Mutating a minibinder against a dynein heavy chain

The target was the cytoplasmic-like dynein heavy chain of Mya arenaria, possibly a single domain of it.

Target sequence: MSKEDKLKLLEEKAEKVATLSKRDMTELKSFGNPPTAIVDVLGATLKLLGEENTDWKNIMYSMSRNDGRSMQDLIADYDPDDVPDDKRAEAKKTLSQYDFEKVNRISVFTAVVYAWAVVAADF

Starting binder sequence: MSESERRAALEEELEDTLFEARALARNFLRYGPPDPASPEAIEDLERLEDRLREAERLAEELAQ

Predicted starting complex, target first:
């Protein structure tokens, strides 16, 4: 797949993230003790977005921000050229443990983000 | 805001609150702490109770 094809796919996935609903987020935020897959996928996403703190509380904070810097906002503005190679490799390794269907059974929000993150990490 | 708009807003808030309560219950049953007497489990159940109390408050407001 060419870089141009990857960029188009990345934009398509980011658009899906932008359509996630308040209820999709509420479902995810209602975990008191989220499964490891959820923390791993969303943590890897935060690493791609430049965050070092991938604790669940910081993940929830990132999703809930209303200052234009939420996880969803940063995904919309993501530029793969801004991400260090080691951060992409680390995220790719974490994400390789999962697949869309398994994640989607747990959380629609996380699965849509997963579909974006897999593309974002493969630049 | 008209009375019709006020009622629609309260009904939407009630529906959102009940959706959250259902999500809390589902996640507790499927992915909750293994010990239901743990502080984590009690905290999750307290969140559920709080959402149900809010749902009751919203329903009372709709009824007057």
């Amino acid at each position: 797949m060419s870089k141009e094809d990857k960029l188009k796919l990345l934009e398509e996935k980011a658009e899906k993230v932008a359509t996630l609903s308040k209820r999709d987020m509420t479902e995810l935020k209602s975990f008191g003790n989220p499964p490891t897959a959820i923390v791993d996928v969303l943590g890897a996403t935060l690493k791609l977005l430049g965050e070092e703190n991938t604790d669940w509380k910081n993940i929830m904070y990132s999703m809930s921000r209303n200052d234009g810097r939420s996880m969803q906002d940063l995904i919309a503005d993501y530029d793969p050229d801004d991400v260090p190679d080691d951060k992409r490799a680390e995220a790719k390794k974490t994400l390789s443990q999962y697949d869309f269907e398994k994640v989607n059974r747990i959380s629609v929000f996380t699965a849509v983000v997963y579909a974006w993150a897999v593309v974002a990490a493969d630049f | 805001m008209s009375e019709s708009e006020r009622r629609a807003a309260l009904e939407e808030e009630l529906e959102d609150t009940l959706f959250e309560a259902r999500a809390l219950a589902r996640n507790f049953l499927r992915y909750g702490p293994p010990d239901p007497a743990s502080p984590e489990a009690i905290e999750d159940l307290e969140r559920l109770e709080d959402r149900l109390r809010e749902a009751e408050r919203l329903a009372e407001e709709l009824a007057q």

All structures and effects described here were computed rather than measured, and real binding may differ.

Variant 1. The starting binder, the first baseline, received Tyr31 to Arg in its loop and Arg47 to Lys in helix 2. Tyr31 had rested against target Phe31, Pro35 and Ile106, while Arg47 had hydrogen-bonded to the backbone of target Lys29. The variant scored below the baseline and was dropped. No reliable complex was predicted. A charged arginine may suit that nonpolar patch poorly, although the shorter lysine could also have been responsible.

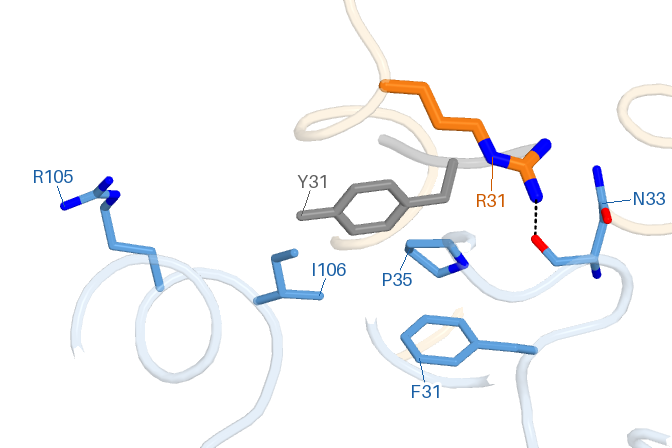
Binder Tyr31 to Arg beside target Phe31, Pro35 and Ile106, with the old side chain gray, the new one orange and target residues blue. Throughout, dashed lines are the polar contacts of just the one model drawn; the discussion ignores those that don't recur across predictions.

Variant 2. Binder helix 1 received Glu15 to Asp and Asn27 to His. Glu15 had formed a salt bridge with target Arg23, and Asn27 had hydrogen-bonded to the backbone of target Glu27 while touching target Ser30 and Phe31. The predicted effect was negative, and the binder's placement became uncertain. Aspartate has less reach than glutamate, and a histidine ring may not fit where the small amide did.

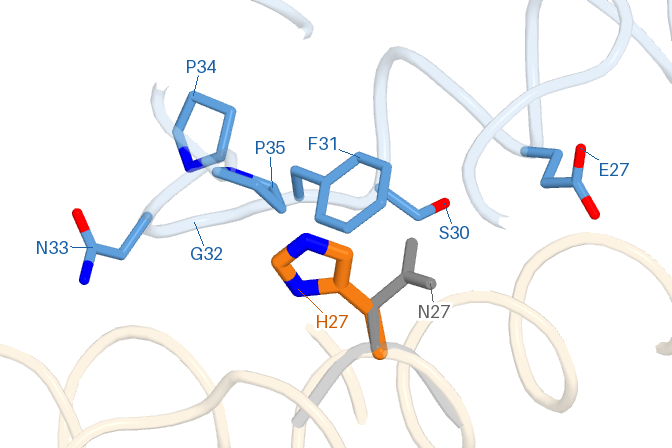
Binder Asn27 to His, overlaid on the baseline near target Glu27, Ser30 and Phe31.

Variant 3. The binder mutations were Asp16 to Lys and Glu20 to Pro, both in helix 1. Asp16 had paired with target Lys22 and Arg23, and Glu20 had lain against target Thr26. This combination was expected to reduce affinity. No dependable pose emerged, but there were two plausible causes: lysine would face like charges, and proline tends to disrupt a helix.

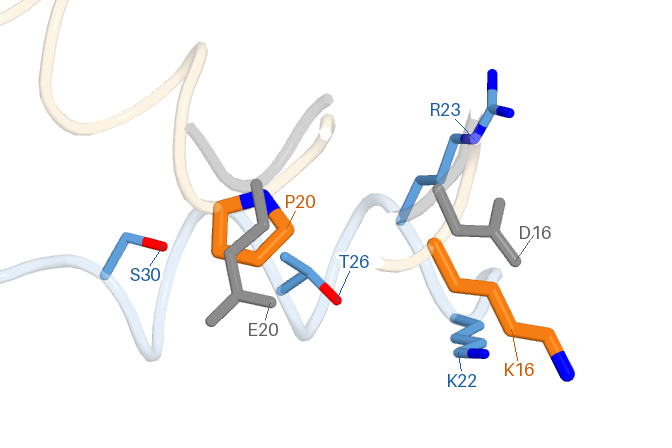
Binder Asp16 to Lys and Glu20 to Pro, overlaid on the baseline near target Lys22, Arg23 and Thr26.

Variant 4. Gly32 to Pro in the binder's loop accompanied Asp44 to Ser in helix 2. The glycine had made no consistent target contact, and Asp44 had only grazed target Gly32. The result was a large predicted gain, and this variant became the baseline. The backbone of Pro32 hydrogen-bonded to target Asn33, while Ser44 remained peripheral. The binder's Ala23 backbone and Asn27 gained hydrogen bonds to target Ser30, and binder Arg30 replaced Arg26 in bonding to the backbone of target Arg105. Proline may have stiffened the loop in a useful shape, though neither mutation was tested alone.

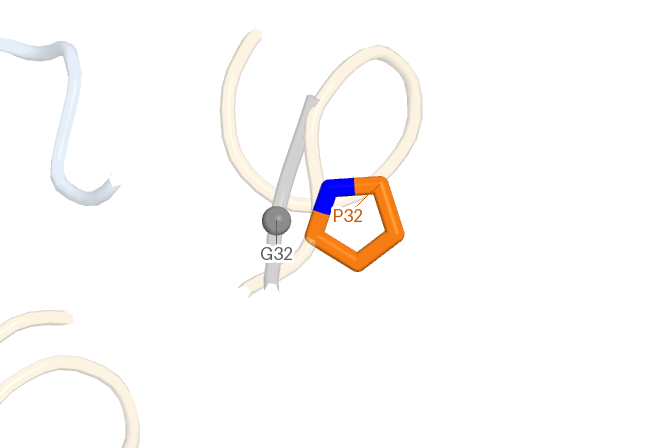
Binder Gly32 to Pro, with no target residue near enough to be drawn.

Variant 5. The binder received Glu15 to Gln, Phe19 to Val and Tyr31 to Ala. In this baseline Glu15 had only brushed target Arg23, Phe19 in helix 1 had covered target Arg23, Thr26 and Glu27, and Tyr31 had met the nonpolar patch around target Phe31. The variant scored far below the baseline and had no clear binding mode. Shrinking two aromatic residues at once probably removed too much contact surface.

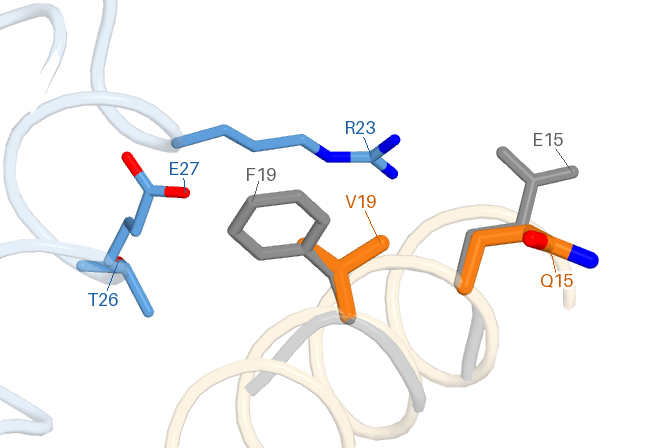
Binder Phe19 to Val and Glu15 to Gln, overlaid on the baseline near target Arg23, Thr26 and Glu27.

Variant 6. Binder Pro33 to Glu was paired with Arg47 to Lys. The loop proline had leaned on target Asn33, and Arg47 had bonded to the backbone of target Lys29. A large predicted loss followed. Glu33 merely skimmed target Gly32 and Asn33, Lys47 held no lasting contact, and the hydrogen bonds to target Ser30 and Arg105 disappeared. A looser loop, the shorter reach of lysine, or both could have unsettled the neighboring contacts.

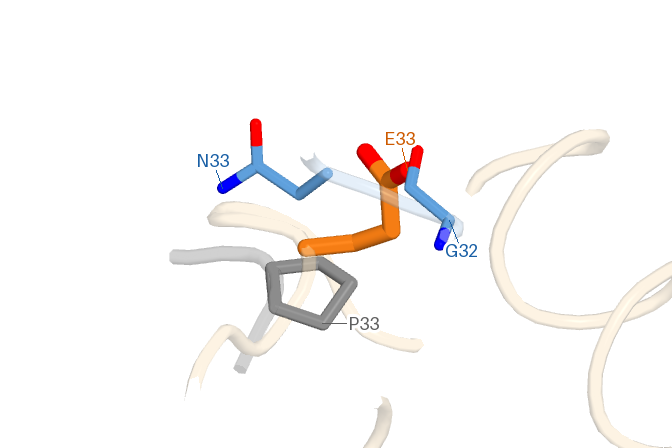
Binder Pro33 to Glu beside target Gly32 and Asn33.

Variant 7. The binder carried Arg30 to Glu, Tyr31 to Met and Glu40 to Lys. Arg30 had bonded to the backbone of target Arg105, Tyr31 had occupied the target's nonpolar patch, and Glu40 in helix 2 had scarcely reached target Gly32. The set was predicted to be severely damaging, leaving the complex unresolved. A glutamate side chain cannot donate the hydrogen bond that arginine did, which may account for part of the loss.

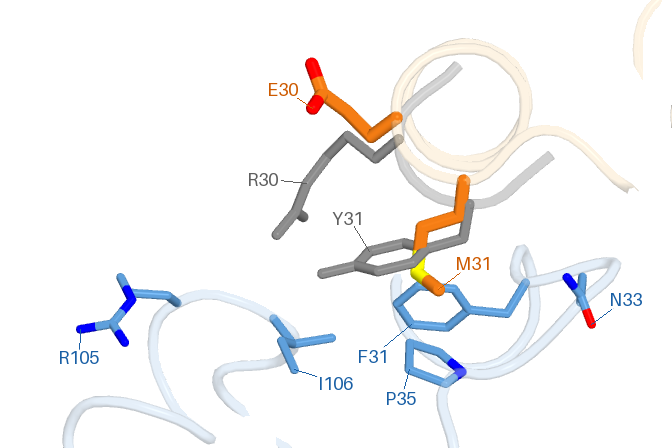
Binder Tyr31 to Met and Arg30 to Glu, overlaid on the baseline near target Phe31, Arg105 and Ile106.

Variant 8. Tyr31 to Arg and Pro34 to Ser both altered the binder's loop. Tyr31 had contacted target Phe31, Pro35 and Ile106, whereas Pro34 had lightly touched target Asn33. The predicted effect was strongly negative. The binder could not be placed reliably, perhaps because a charge faced a nonpolar surface while the loop also lost a rigid residue.

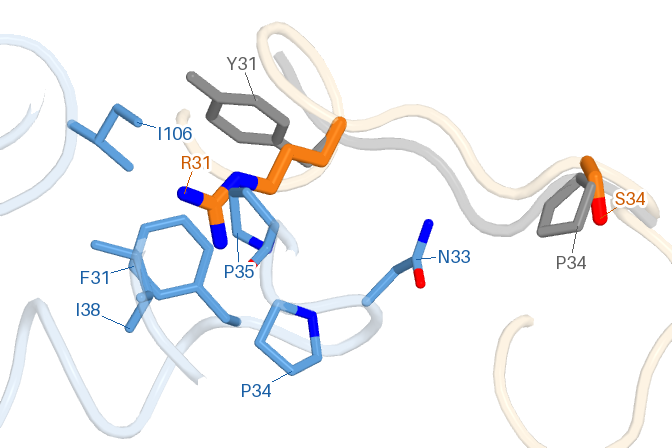
Binder Tyr31 to Arg and Pro34 to Ser, overlaid on the baseline near target Phe31, Asn33, Pro35 and Ile106.

Variant 9. Binder Asp16 to Glu, Leu24 to Asp and Pro33 to Gln came together. Asp16 had formed salt bridges with target Lys22 and Arg23, Leu24 in helix 1 had sat against target Ser30, and Pro33 had met target Asn33. The mutations were expected to reduce affinity sharply, and no trustworthy pose was found. The cost of burying aspartate in place of leucine was one possible cause among the three changes.

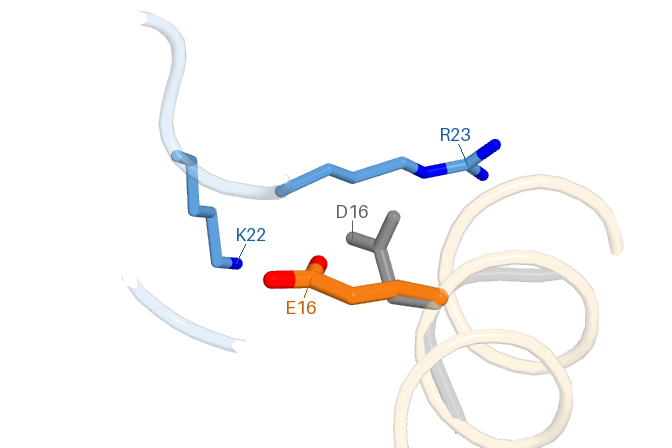
Binder Asp16 to Glu, overlaid on the baseline near target Lys22 and Arg23.

Variant 10. Binder helix 1 received Phe19 to Val, Arg26 to Ala and Asn27 to Gly. All three old residues had contacted target Glu27, Arg26 through a salt bridge, and Asn27 had also engaged target Ser30 and Phe31. This variant scored far below the baseline. Its pose was uncertain, probably because trimming all three side chains removed packing, charge pairing and hydrogen bonding together.

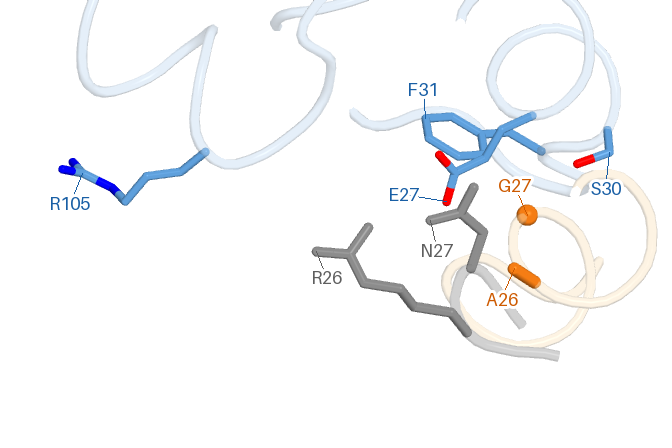
Binder Asn27 to Gly and Arg26 to Ala beside target Glu27, Ser30, Phe31 and Arg105.

Variant 11. The binder mutations were Phe19 to Asp, Tyr31 to Phe and Ser44 to Tyr. Phe19 had spanned target Arg23, Thr26 and Glu27, Tyr31 had covered the target's nonpolar patch, and Ser44 had grazed target Gly32. The predicted loss was large, with no well-defined complex. Aspartate would give up the ring's packing and might repel target Glu27, but the contributions could not be separated.

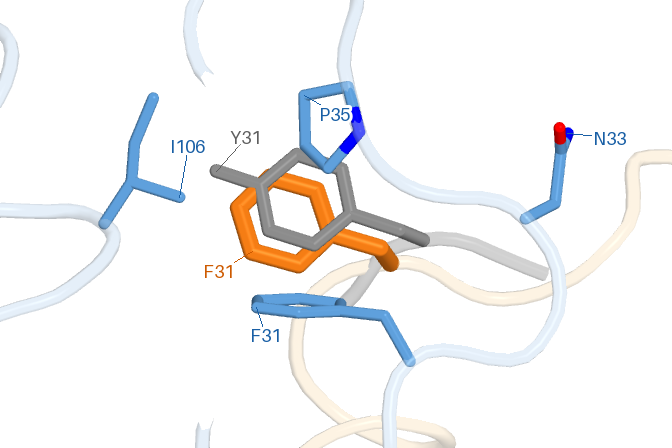
Binder Tyr31 to Phe beside target Phe31, Pro35 and Ile106.

Variant 12. The binder received Glu15 to Arg, Phe28 to Tyr and Pro33 to Phe. Glu15 had brushed target Arg23, Phe28 in helix 1 had lacked a regular target partner, and Pro33 had rested on target Asn33. The combination was expected to enhance affinity, and all three mutations entered the baseline. Phe33 lay against both Gly32 and Asn33 of the target, whereas Arg15 stayed marginal and Tyr28 gained no contact. The broad ring may have covered the target loop better, although its effect was not isolated.

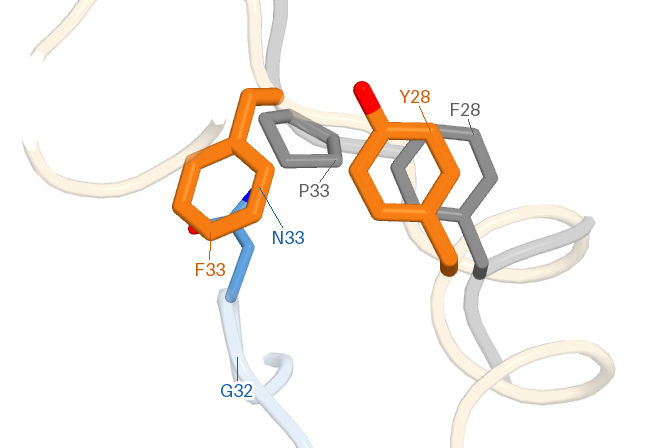
Binder Pro33 to Phe and Phe28 to Tyr, shown with target Gly32 and Asn33.

Variant 13. Binder Arg15 to Lys joined Asn27 to Phe and Tyr31 to Phe. Arg15 had skimmed target Arg23, Asn27 had hydrogen-bonded to target Glu27 and Ser30, and Tyr31 had lain on the target's nonpolar patch. These changes were predicted to be highly damaging, and no reliable arrangement appeared. The least conservative change, at position 27, was the likeliest cause, since a phenyl ring adds bulk and cannot replace an amide's hydrogen bonds.

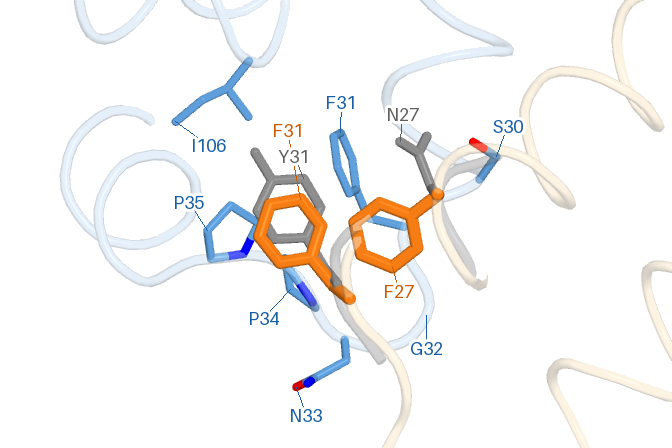
Binder Tyr31 to Phe and Asn27 to Phe, overlaid on the baseline near target Ser30, Phe31 and Pro35.

Variant 14. The binder carried Phe19 to Tyr and Arg30 to Lys. Phe19 had covered target Arg23, Thr26 and Glu27, and Arg30 had reached the backbone of target Arg105. The predicted effect was negative. Tyr19 kept target Arg23 and Thr26 but not Glu27, which binder Ala23 now touched. Lys30 found no stable partner, and the hydrogen bonds to target Ser30 were lost. Even similar side chains apparently disturbed the geometry of this polar network.

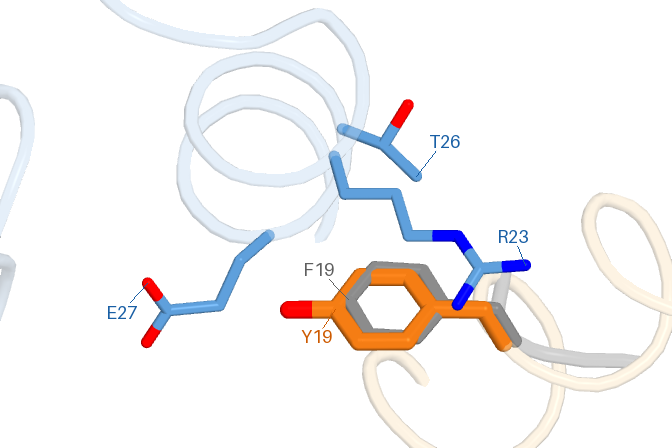
Binder Phe19 to Tyr beside target Arg23, Thr26 and Glu27.

Variant 15. Binder Phe19 to Ile, Glu20 to Ser and Tyr31 to Leu were combined. Phe19 and Glu20 had met the target helix around Thr26, and Tyr31 the target's nonpolar patch. The variant scored far below the baseline. It adopted a different pose, with Ile19 on target Phe31, Ser20 on target Phe31 and Ile106, and Leu31 at target Arg23 and Thr26. The smaller side chains may have been unable to hold the original orientation.

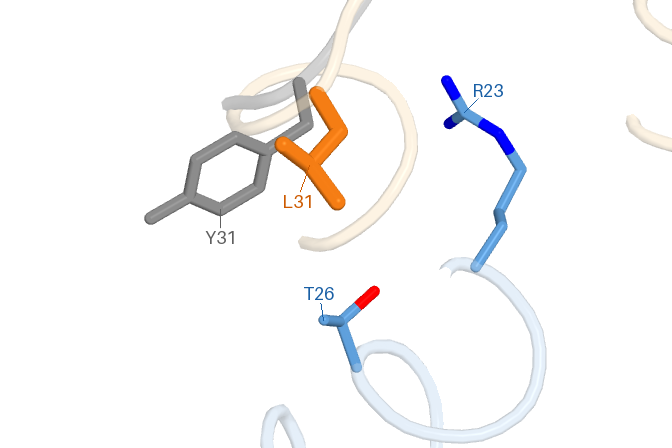
Binder Tyr31 to Leu near target Arg23 and Thr26, with the baseline overlaid on the variant.

Variant 16. Phe19 to Trp and Asn27 to Leu were made in binder helix 1. Phe19 had rested on target Arg23, Thr26 and Glu27, while Asn27 had bonded to target Glu27 and Ser30. The pair was expected to reduce affinity greatly, and the binding mode was unclear. Leucine lacks the amide's hydrogen-bonding groups, and tryptophan may have been too large for its site.

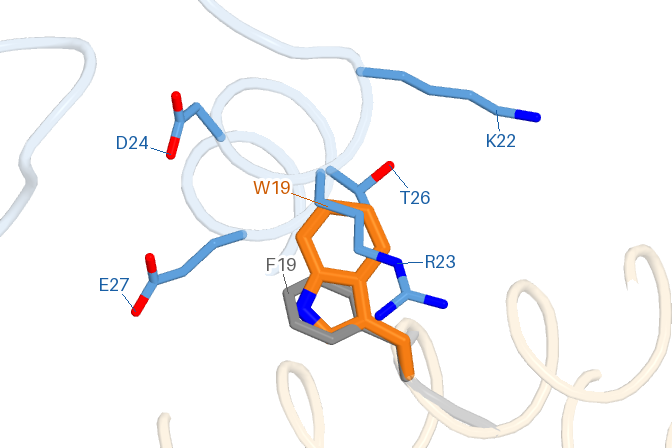
Binder Phe19 to Trp, overlaid on the baseline near target Arg23, Thr26 and Glu27.

Variant 17. The binder received Arg15 to Tyr and Tyr31 to Ala. Arg15 had hardly contacted target Arg23, whereas Tyr31 had engaged target Phe31, Pro35 and Ile106. The pair was predicted to be tolerated, scoring about level with the baseline, which was retained. Tyr15 settled against target Arg23, Ala31 still touched target Phe31 and Pro35, and binder Arg30 added contacts with target Phe31 and Ile106. These may have offset the missing ring and the lost bonds to target Lys22 and Ser30.

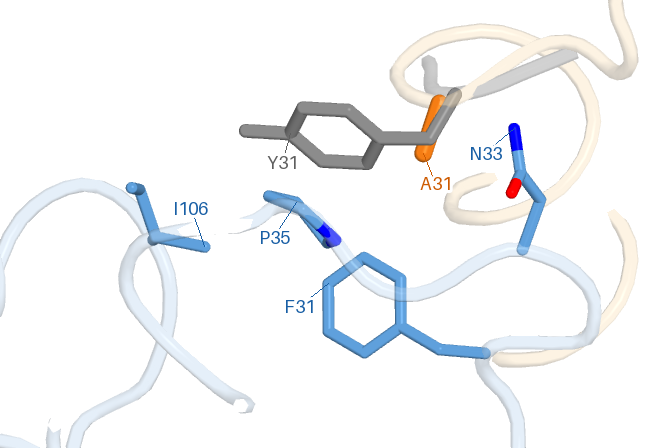
Binder Tyr31 to Ala beside target Phe31, Pro35 and Ile106.

Variant 18. Binder Phe19 to Val was paired with Leu24 to Gly. Phe19 had lain across target Arg23, Thr26 and Glu27, and Leu24 against target Ser30. A large predicted loss resulted, without a dependable pose. Both mutations removed nonpolar surface that had faced the target helix, and glycine may also have destabilized the binder's own helix.

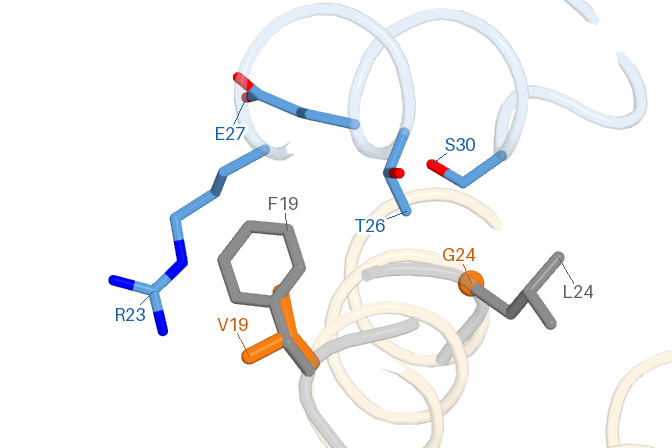
Binder Phe19 to Val and Leu24 to Gly beside target Arg23, Thr26, Glu27 and Ser30.

Variant 19. The binder mutations were Arg15 to Glu and Tyr31 to Phe. Arg15 had grazed target Arg23, and Tyr31 had contacted target Phe31, Pro35 and Ile106. The pair was predicted to be advantageous and became the baseline. Glu15 restored the original salt bridge with target Arg23, binder Phe31 kept the tyrosine's partners, and binder Arg30 gained a hydrogen bond to the backbone of target Ile106. Complementary charge and a less polar ring could both have helped. The result suggested that the losses in variants 11 and 13 arose from the mutations accompanying Tyr31 to Phe.

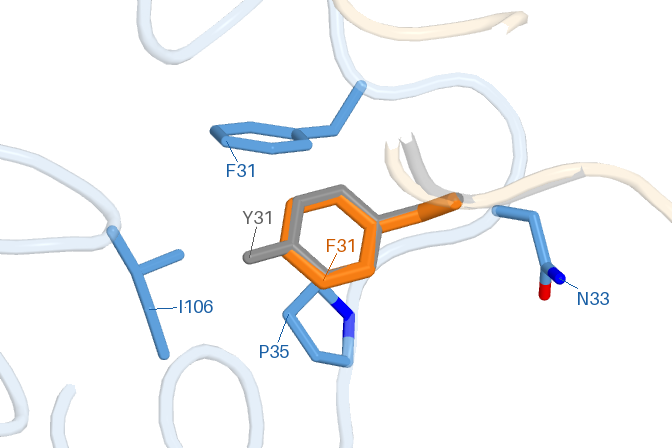
Binder Tyr31 to Phe with target Phe31, Asn33, Pro35 and Ile106.

Variant 19 was the best design overall and scored far above the starting binder. It carried Phe28 to Tyr, Tyr31 to Phe, Gly32 to Pro, Pro33 to Phe and Asp44 to Ser, with position 15 back at glutamate.

Final binder sequence: MSESERRAALEEELEDTLFEARALARNYLRFPFPDPASPEAIESLERLEDRLREAERLAEELAQ

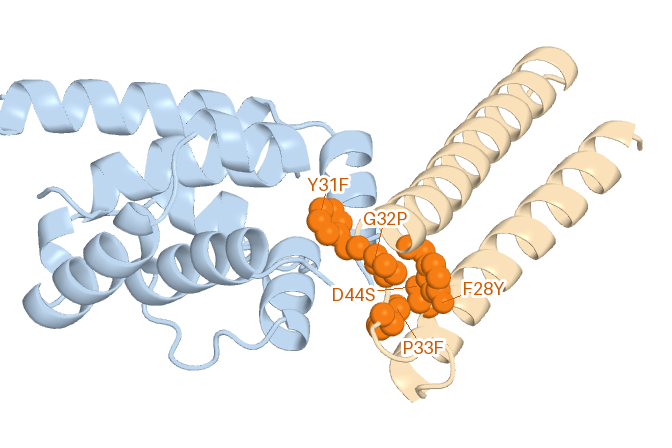
The final complex, with the target pale blue, the binder pale orange and side chains that differ from the start as orange spheres.

Against this target, the predictions favored a binder helix with acidic residues at 15 and 16 facing target Arg23, and Asp16 also reaching target Lys22. They favored phenylalanine at 19 over target Arg23 and Thr26, leucine at 24 against target Ser30, and asparagine at 27 for hydrogen bonds to target Glu27 and Ser30. In the final model, binder Arg26 and Arg30 paired with target Glu27, while Arg30 and Arg47 bonded to the target's backbone.

In the binder's loop, the preferred combination was phenylalanine at 31 on the nonpolar patch, proline at 32 with its backbone bonded to target Asn33, and phenylalanine at 33 over target Gly32 and Asn33. A ring at 31 was not indispensable, since alanine was tolerated alongside Tyr15.

The predictions disfavored every variant that replaced binder Phe19 or Asn27, put arginine at 31, or exchanged Arg30 or Arg47 for lysine. The same held for charge reversal at 16 or 30 and for proline or glycine within helix 1. Because the mutations always came in groups, these preferences were better supported as combinations than as rules for single residues.